The target is a YgiT-type zinc finger protein from Enterobacteriaceae.

Target sequence: MKSVTKPCPICGEDALSFNQTNQLVNIKVKPPTIREVPSVVYVCDTHGWFSLSEQINRLVTSNDDPAAKQKLAVIVKERYVPEQDQPLALKPIESLA

Starting binder sequence: GVRISAETLERLLKDGKAEKFETKYYTNYTLRFGDFVLRLRRFDDEEDEEYKDIYYAFLQENARLYVDEDGNFVIVEV

A model of the two together, with the target as the first chain:
């Protein structure tokens, strides 16, 4: 997947970004399920690697909603891992609640 | 393509037949089916009911995973 430069949705500084569709597999239900979550990954110098569902990405980038950006910042900080433990931040954020 | 029952996949994961890479945050299980490499990632501390049984699946580029009408996992080249 080819990366591009986009503003970090939290701080607005240039970040690398690429699309990734996550496939969430549940083998415990019958029949088993695969839920596809189209996602956008950001690599921000300040906030590190994080992944947003397209839905959350659209929410935090399209409406200029400071409360949504603040909630996202909290979640990303809670999930932050040192570089030696990347890429744990790739679990897509699907909710700001 | 490759066809794998959900029961077979679960056994491969439980019986340690998958190549396993553990970190303090997640476990990756790697399974090889012919020329296909299926990686399943599980976040071991997940407490959210919606996500606690979820594996995040990754395949090589140009491969697709889906579930057929009989409930089998199928890997095909696209």
């Amino acid at each position: 997947m080819k990366s591009v430069t986009k503003p970090c949705p939290i701080c607005g500084e240039d970040a690398l970004s690429f699309n990734q569709t996550n496939q969430l597999v549940n083998i415990k239900v019958k029949p088993p399920t695969i839920r596809e979550v189209p996602s956008v990954v950001y690599v921000c110098d300040t906030h590190g690697w994080f992944s947003l569902s397209e839905q959350i990405n659209r929410l935090v980038t399209s409406n200029d909603d400071p409360a949504a950006k603040q909630k996202l910042a909290v979640i990303v900080k809670e999930r932050y891992v040192p570089e030696q433990d990347q890429p744990l931040a790739l679990k897509p954020i699907e909710s700001l609640a | 393509g490759v066809r794998i029952s959900a029961e077979t996949l679960e056994r491969l994961l439980k019986d340690g037949k998958a190549e396993k890479f553990e970190t303090k945050y997640y476990t990756n299980y790697t399974l090889r089916f012919g020329d296909f490499v299926l990686r399943l990632r599980r976040f071991d501390d997940e407490e959210d009911e919606e996500y606690k049984d979820i594996y995040y699946a990754f395949l090589q580029e140009n491969a697709r995973l889906y579930v057929d009408e009989d409930g089998n996992f199928v890997i095909v080249e696209v």

All structures and outcomes here come from computed predictions of the interface, not from measurements of binding.

## Variant 1: Thr8→Asp

Thr8, in the binder's first helix, makes no lasting contact with the target. With Thr8→Asp, the modelled interaction gets stronger, and this becomes the working design. Asp8 does not touch the target either, so the contacts leave the gain unexplained.

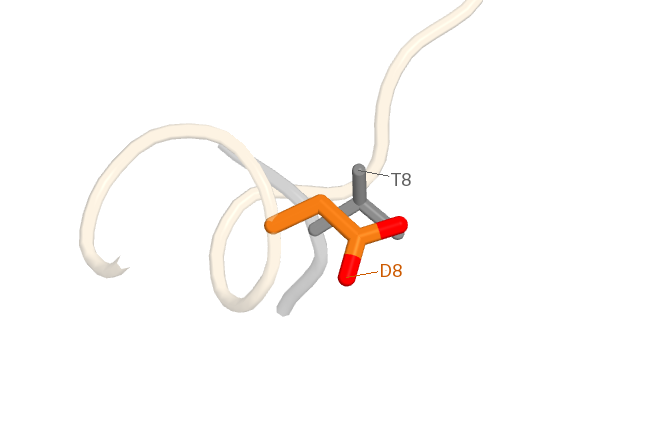
Thr8→Asp, with no target residue near enough to draw; close-ups show old side chains in gray, new ones in orange and target residues in blue. Each close-up shows one of several predicted models, with close polar atoms joined by dashes; a bond that most other predictions lack is treated as absent in the text.

## Variant 2: Phe58→Val

Phe58, in binder strand 5, rests against the target's Leu88. Phe58→Val scores below the working design and is dropped. Valine touches target Pro87 instead, and binder Glu46 loses its salt bridge to target Lys91. The shorter side chain probably fills the space beside this target loop less well.

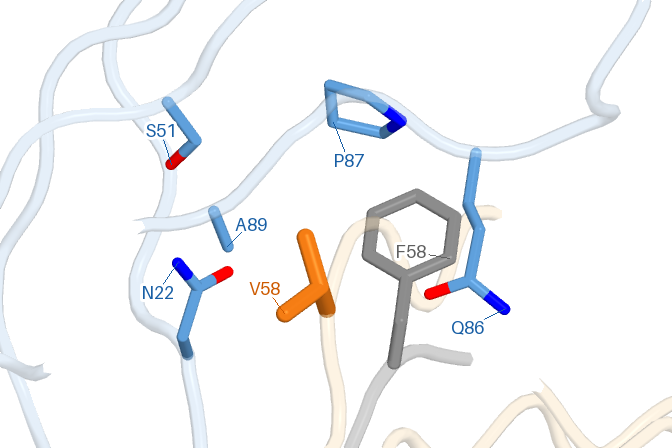
Phe58→Val near target Asn22, Ser51, Gln86, Pro87 and Ala89, with the old binder laid onto the new pose.

## Variant 3: Glu10→Asp, Leu13→Phe, Glu46→Lys

In the binder's first helix, Glu10 lies against target Ile27 and forms a salt bridge with target Lys28, while Leu13 grazes that same isoleucine. Binder loop residue Glu46 pairs with target Lys91. Together, the mutations are predicted to be very damaging and are discarded. The pose shifts, and none of the new side chains holds a contact. Shortening one acid and reversing the other's charge may both matter, but their effects cannot be separated.

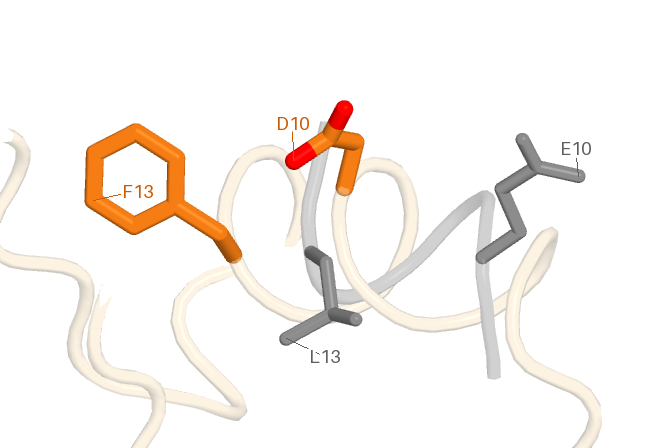
Glu10→Asp and Leu13→Phe, with the old binder laid onto the new pose and no target residue near enough to draw.

## Variant 4: Ile54→Tyr

Binder Ile54, in strand 5, sits against target Leu24 and Asn26. Ile54→Tyr is predicted to be tolerated but brings no gain, so isoleucine stays. Tyrosine keeps these contacts and adds target Val25, suggesting room for a ring but little need for one.

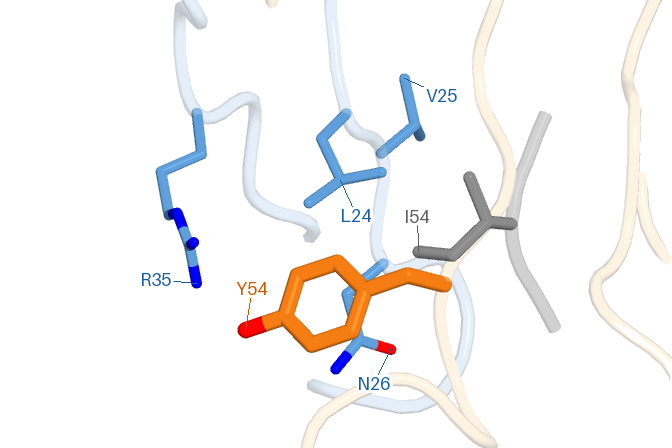
Ile54→Tyr beside target Leu24, Val25, Asn26 and Arg35.

## Variant 5: Phe43→Gly

In the working design, Phe43 of strand 4 leans on target Lys91. The predicted effect of Phe43→Gly is strongly negative, and phenylalanine is retained. Glycine makes no stable contact. Removing the ring likely uncovers the lysine's hydrocarbon stem, and glycine may also loosen the strand.

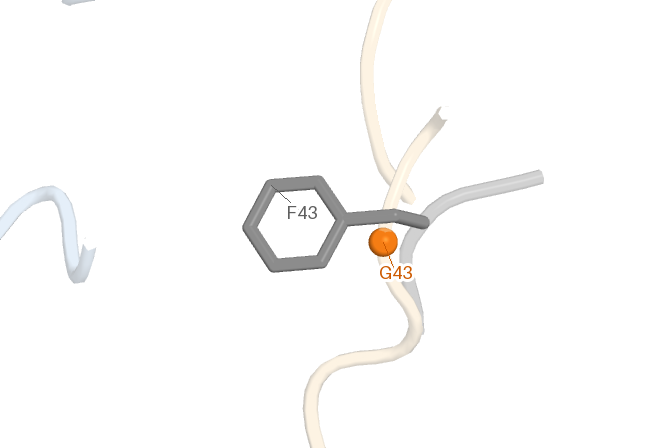
Phe43→Gly, with the old binder laid onto the new pose and no target residue near enough to draw.

## Variant 6: Arg41→Met

Arg41, also in binder strand 4, touches target Leu88. Arg41→Met is predicted to be advantageous and joins the working design. Methionine contacts target Gln86, Leu88 and Ala89, while binder Phe21 settles against target Val81, Glu83 and Gln84. A flexible, uncharged side chain plausibly suits this partly nonpolar patch better than a charged one.

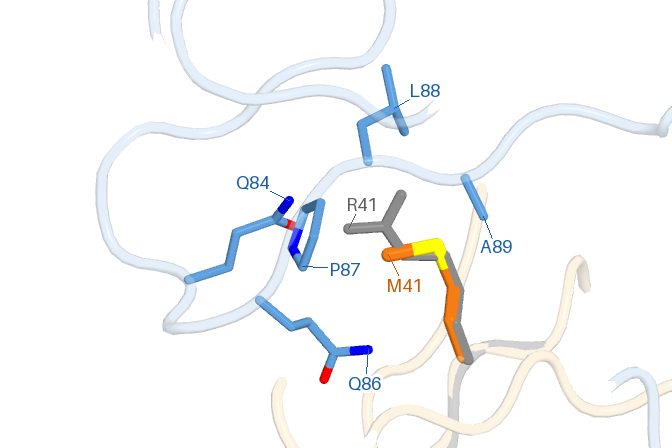
Arg41→Met among target Gln84, Gln86, Pro87, Leu88 and Ala89, with the old binder laid onto the new pose.

## Variant 7: Leu9→Phe, Phe21→Val, Asn28→Ile

Binder Leu9, in the first helix, only brushes target Ile27. Phe21 in strand 2 covers target Val81, Glu83 and Gln84, and Asn28 in strand 3 hydrogen-bonds to target Gln84 and touches Gln86. This variant scores far below the working design and is set aside. No reliable pose emerges, so new contacts cannot be read. Losing the ring, losing the hydrogen bond or crowding the helix could each contribute.

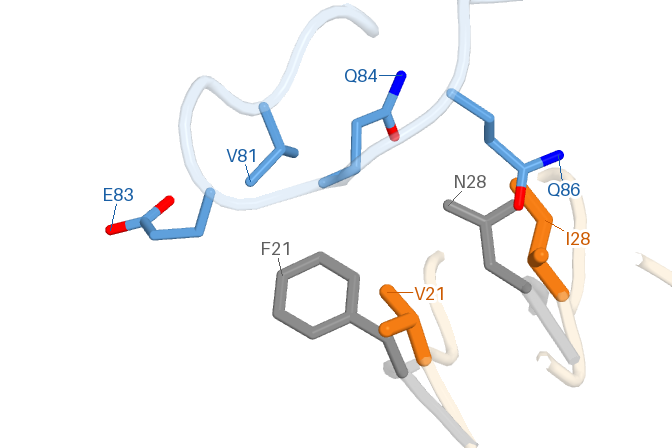
Phe21→Val and Asn28→Ile near target Val81, Glu83, Gln84 and Gln86, with the variant laid onto the earlier pose.

## Variant 8: Tyr26→Gln

From binder strand 3, Tyr26 lies against target Arg79, Gln84 and Leu88, hydrogen-bonding to Gln84 and the Arg79 backbone. With Tyr26→Gln, the modelled interaction gets much weaker, so tyrosine stays. The binder can no longer be placed with confidence. Glutamine can form hydrogen bonds too, but probably lacks the reach and broad, rigid surface this site needs.

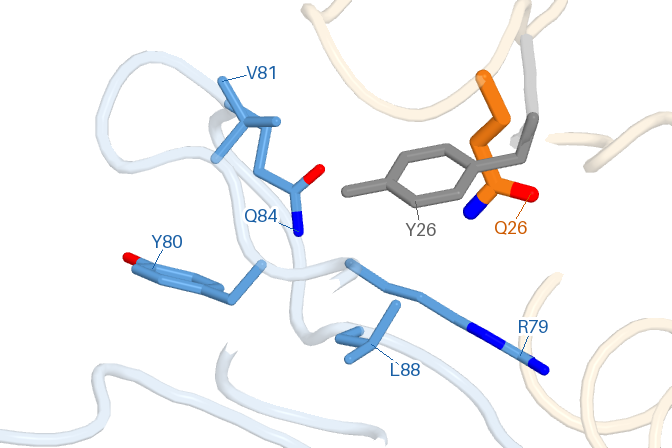
Tyr26→Gln near target Arg79, Tyr80, Val81, Gln84 and Leu88, with the variant laid onto the earlier pose.

## Variant 9: Val67→Ile

Val67, in binder strand 6, meets target Pro32 and Ile34. Val67→Ile scores level with the working design and is not adopted. Isoleucine also reaches target Thr33, but valine apparently covers this nonpolar patch well enough already.

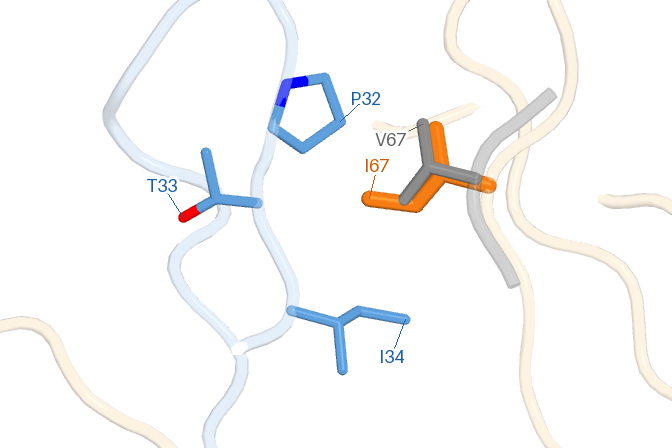
Val67→Ile beside target Pro32, Thr33 and Ile34.

## Variant 10: Val67→Pro

The same valine, against target Pro32 and Ile34, now becomes proline. The mutation is predicted to be harmless, though no improvement, and valine remains. Proline holds on to target Ile34 but loses Pro32. Although proline often disrupts strands, this position seems to accept varied nonpolar shapes.

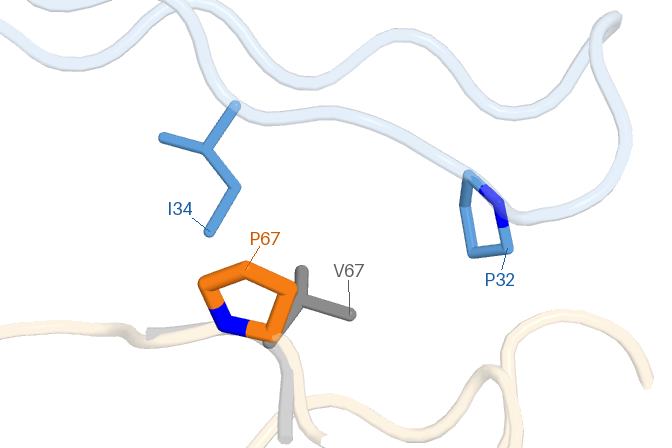
Val67→Pro beside target Pro32 and Ile34.

## Variant 11: Met41→Tyr

Binder Met41 contacts target Gln86, Leu88 and Ala89. Met41→Tyr is predicted to be very harmful, and methionine is kept. Of those partners, tyrosine retains only Ala89, and binder Tyr26 loses its hold on target Arg79. A stiff ring probably cannot follow the loop as methionine does, and so disturbs neighboring contacts.

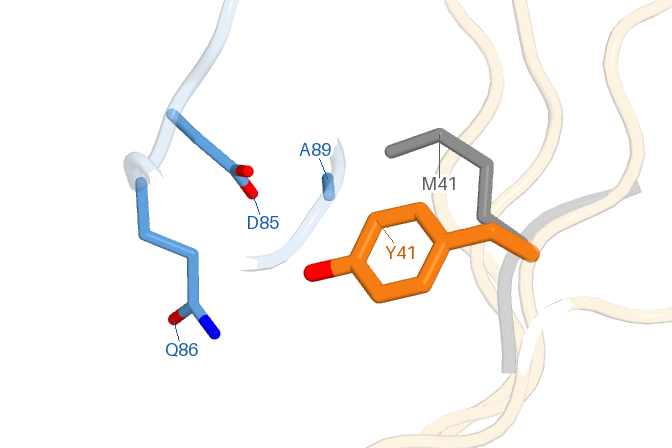
Met41→Tyr near target Asp85, Gln86 and Ala89, with the old binder laid onto the new pose.

## Variant 12: Phe36→Tyr, Lys52→Glu, Gln60→Glu

Binder Phe36 lies in strand 4, and Lys52 and Gln60 in loops; none touches the target consistently. The combined predicted effect is positive, and all three mutations enter the working design. Glu52 just reaches target Lys28, while Tyr36 and Glu60 make no lasting contact. Elsewhere, binder Phe43 gains packing on target Leu90 and Lys91, and binder Asp45 pairs with that lysine, although binder Glu10 loses its salt bridge to target Lys28. Added negative charge may suit these lysines, but no single mutation can be credited.

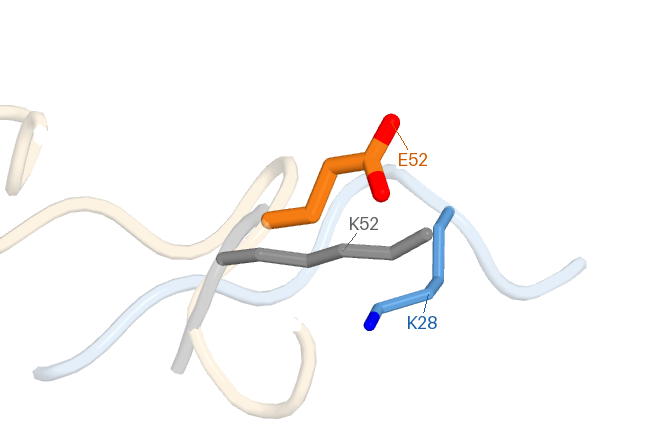
Lys52→Glu near target Lys28.

## Variant 13: Ala6→Arg, Phe21→Tyr, Ala57→Phe

Ala6 in the binder's first helix touches target Pro32, and binder Phe21 rests on target Val81 and Gln84. Ala57, in strand 5, pairs backbone to backbone with target Gln23. The variant scores far below the working design and is not kept. Those contacts all survive, and Phe57 adds target Val25, while binder Phe73 loses target Ile34. Larger side chains may crowd the interface, but the contacts do not clearly explain so large a drop.

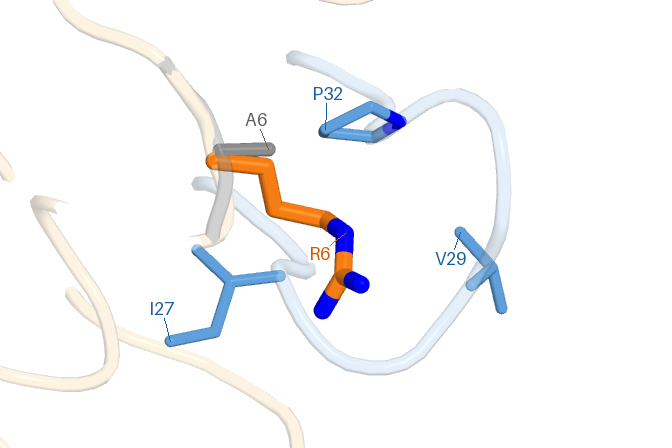
Ala6→Arg near target Ile27, Val29 and Pro32.

## Variant 14: Arg64→Lys

Arg64, in binder strand 6, forms a salt bridge with target Glu36, hydrogen-bonds to the target's Thr21 backbone and lies along its Gln23. Arg64→Lys makes the modelled interaction much weaker, so arginine stays. Lysine only skims target Gln23 and Glu36. Charge alone appears insufficient: arginine's longer, forked end can engage several partners at once.

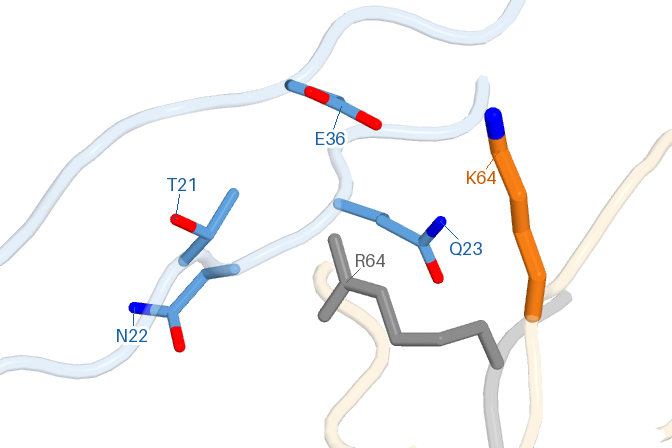
Arg64→Lys beside target Thr21, Asn22, Gln23 and Glu36.

## Variant 15: Arg39→Ala

Binder Arg39, in strand 4, lies against target Asp85 and Gln86, forming a salt bridge with the aspartate. Arg39→Ala is predicted to be highly damaging and is left out. Alanine makes only glancing contact with target Leu88, and binder Glu61 loses target Met1. The lost charge pair and packing are the likely causes.

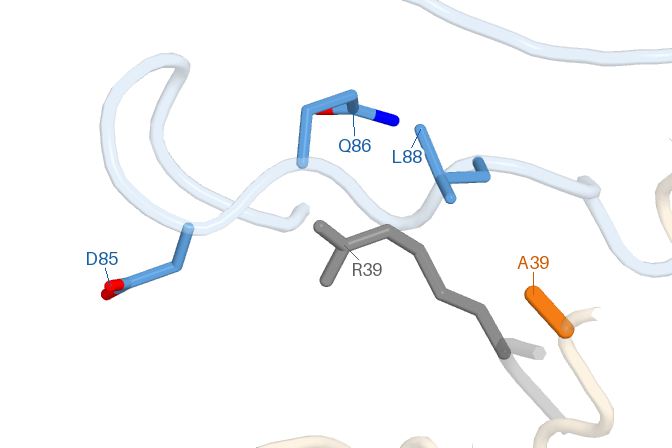
Arg39→Ala near target Asp85, Gln86 and Leu88.

## Variant 16: Phe58→Ser

Binder Phe58 now rests on target Gln86 and Pro87. For Phe58→Ser the predicted effect is strongly negative, and the working design stands. Serine scarcely reaches target Gln20, and binder Arg64 loses target Thr21 and Gln23. As with valine earlier, a smaller side chain seems unable to replace the ring.

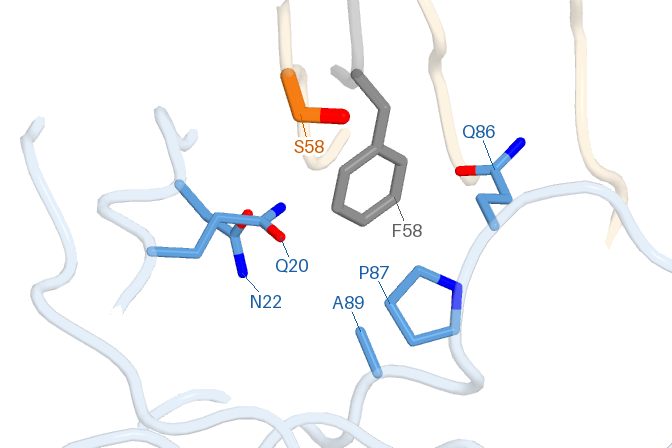
Phe58→Ser near target Gln20, Asn22, Gln86, Pro87 and Ala89.

## Final design

The best design is variant 12, carrying Thr8→Asp, Phe36→Tyr, Arg41→Met, Lys52→Glu and Gln60→Glu. It scores far above the starting binder, with a confidently predicted interface.

Final binder sequence: GVRISAEDLERLLKDGKAEKFETKYYTNYTLRFGDYVLRLMRFDDEEDEEYEDIYYAFLEENARLYVDEDGNFVIVEV

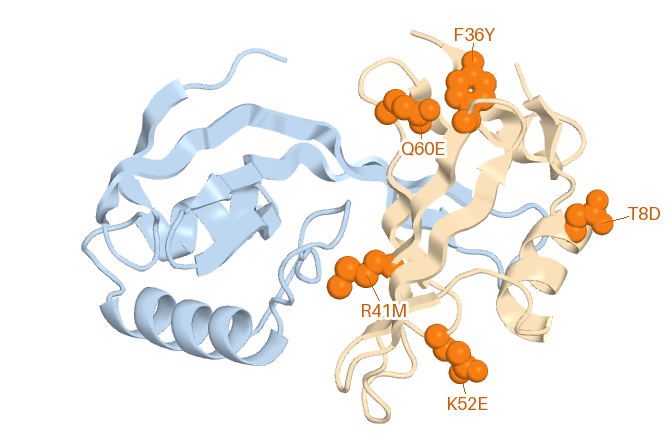
The final complex, with the target pale blue, the binder pale orange and side chains that differ from the start as orange spheres.

## What the predictions favor

The modelled interface rests on strand pairing: binder Asp53, Tyr55 and Ala57 form backbone hydrogen bonds with target Ile27, Val25 and Gln23. Beside it, binder Leu65, Val67 and Phe73 cover the nonpolar patch around target Ile34. Position 67 tolerates isoleucine or proline, and position 54 tyrosine, without gain.

Along the target's Arg79 to Lys91 stretch, the predictions favor aromatic rings at binder positions 26, 43 and 58, with Tyr26 also supplying a hydrogen bond, and flexible, nonpolar methionine at 41. They favor arginine at binder positions 39 and 64, facing target Asp85 and Glu36. Acidic binder residues near target Lys28 and Lys91, and keeping binder Phe21 and Asn28, also look useful, though that evidence comes from combined mutations.

The changes to avoid are shrinking those rings, placing tyrosine at 41, and trading Arg39 for alanine or Arg64 for lysine. Added bulk at binder positions 6 and 57 is also suspect, though neither was tested alone.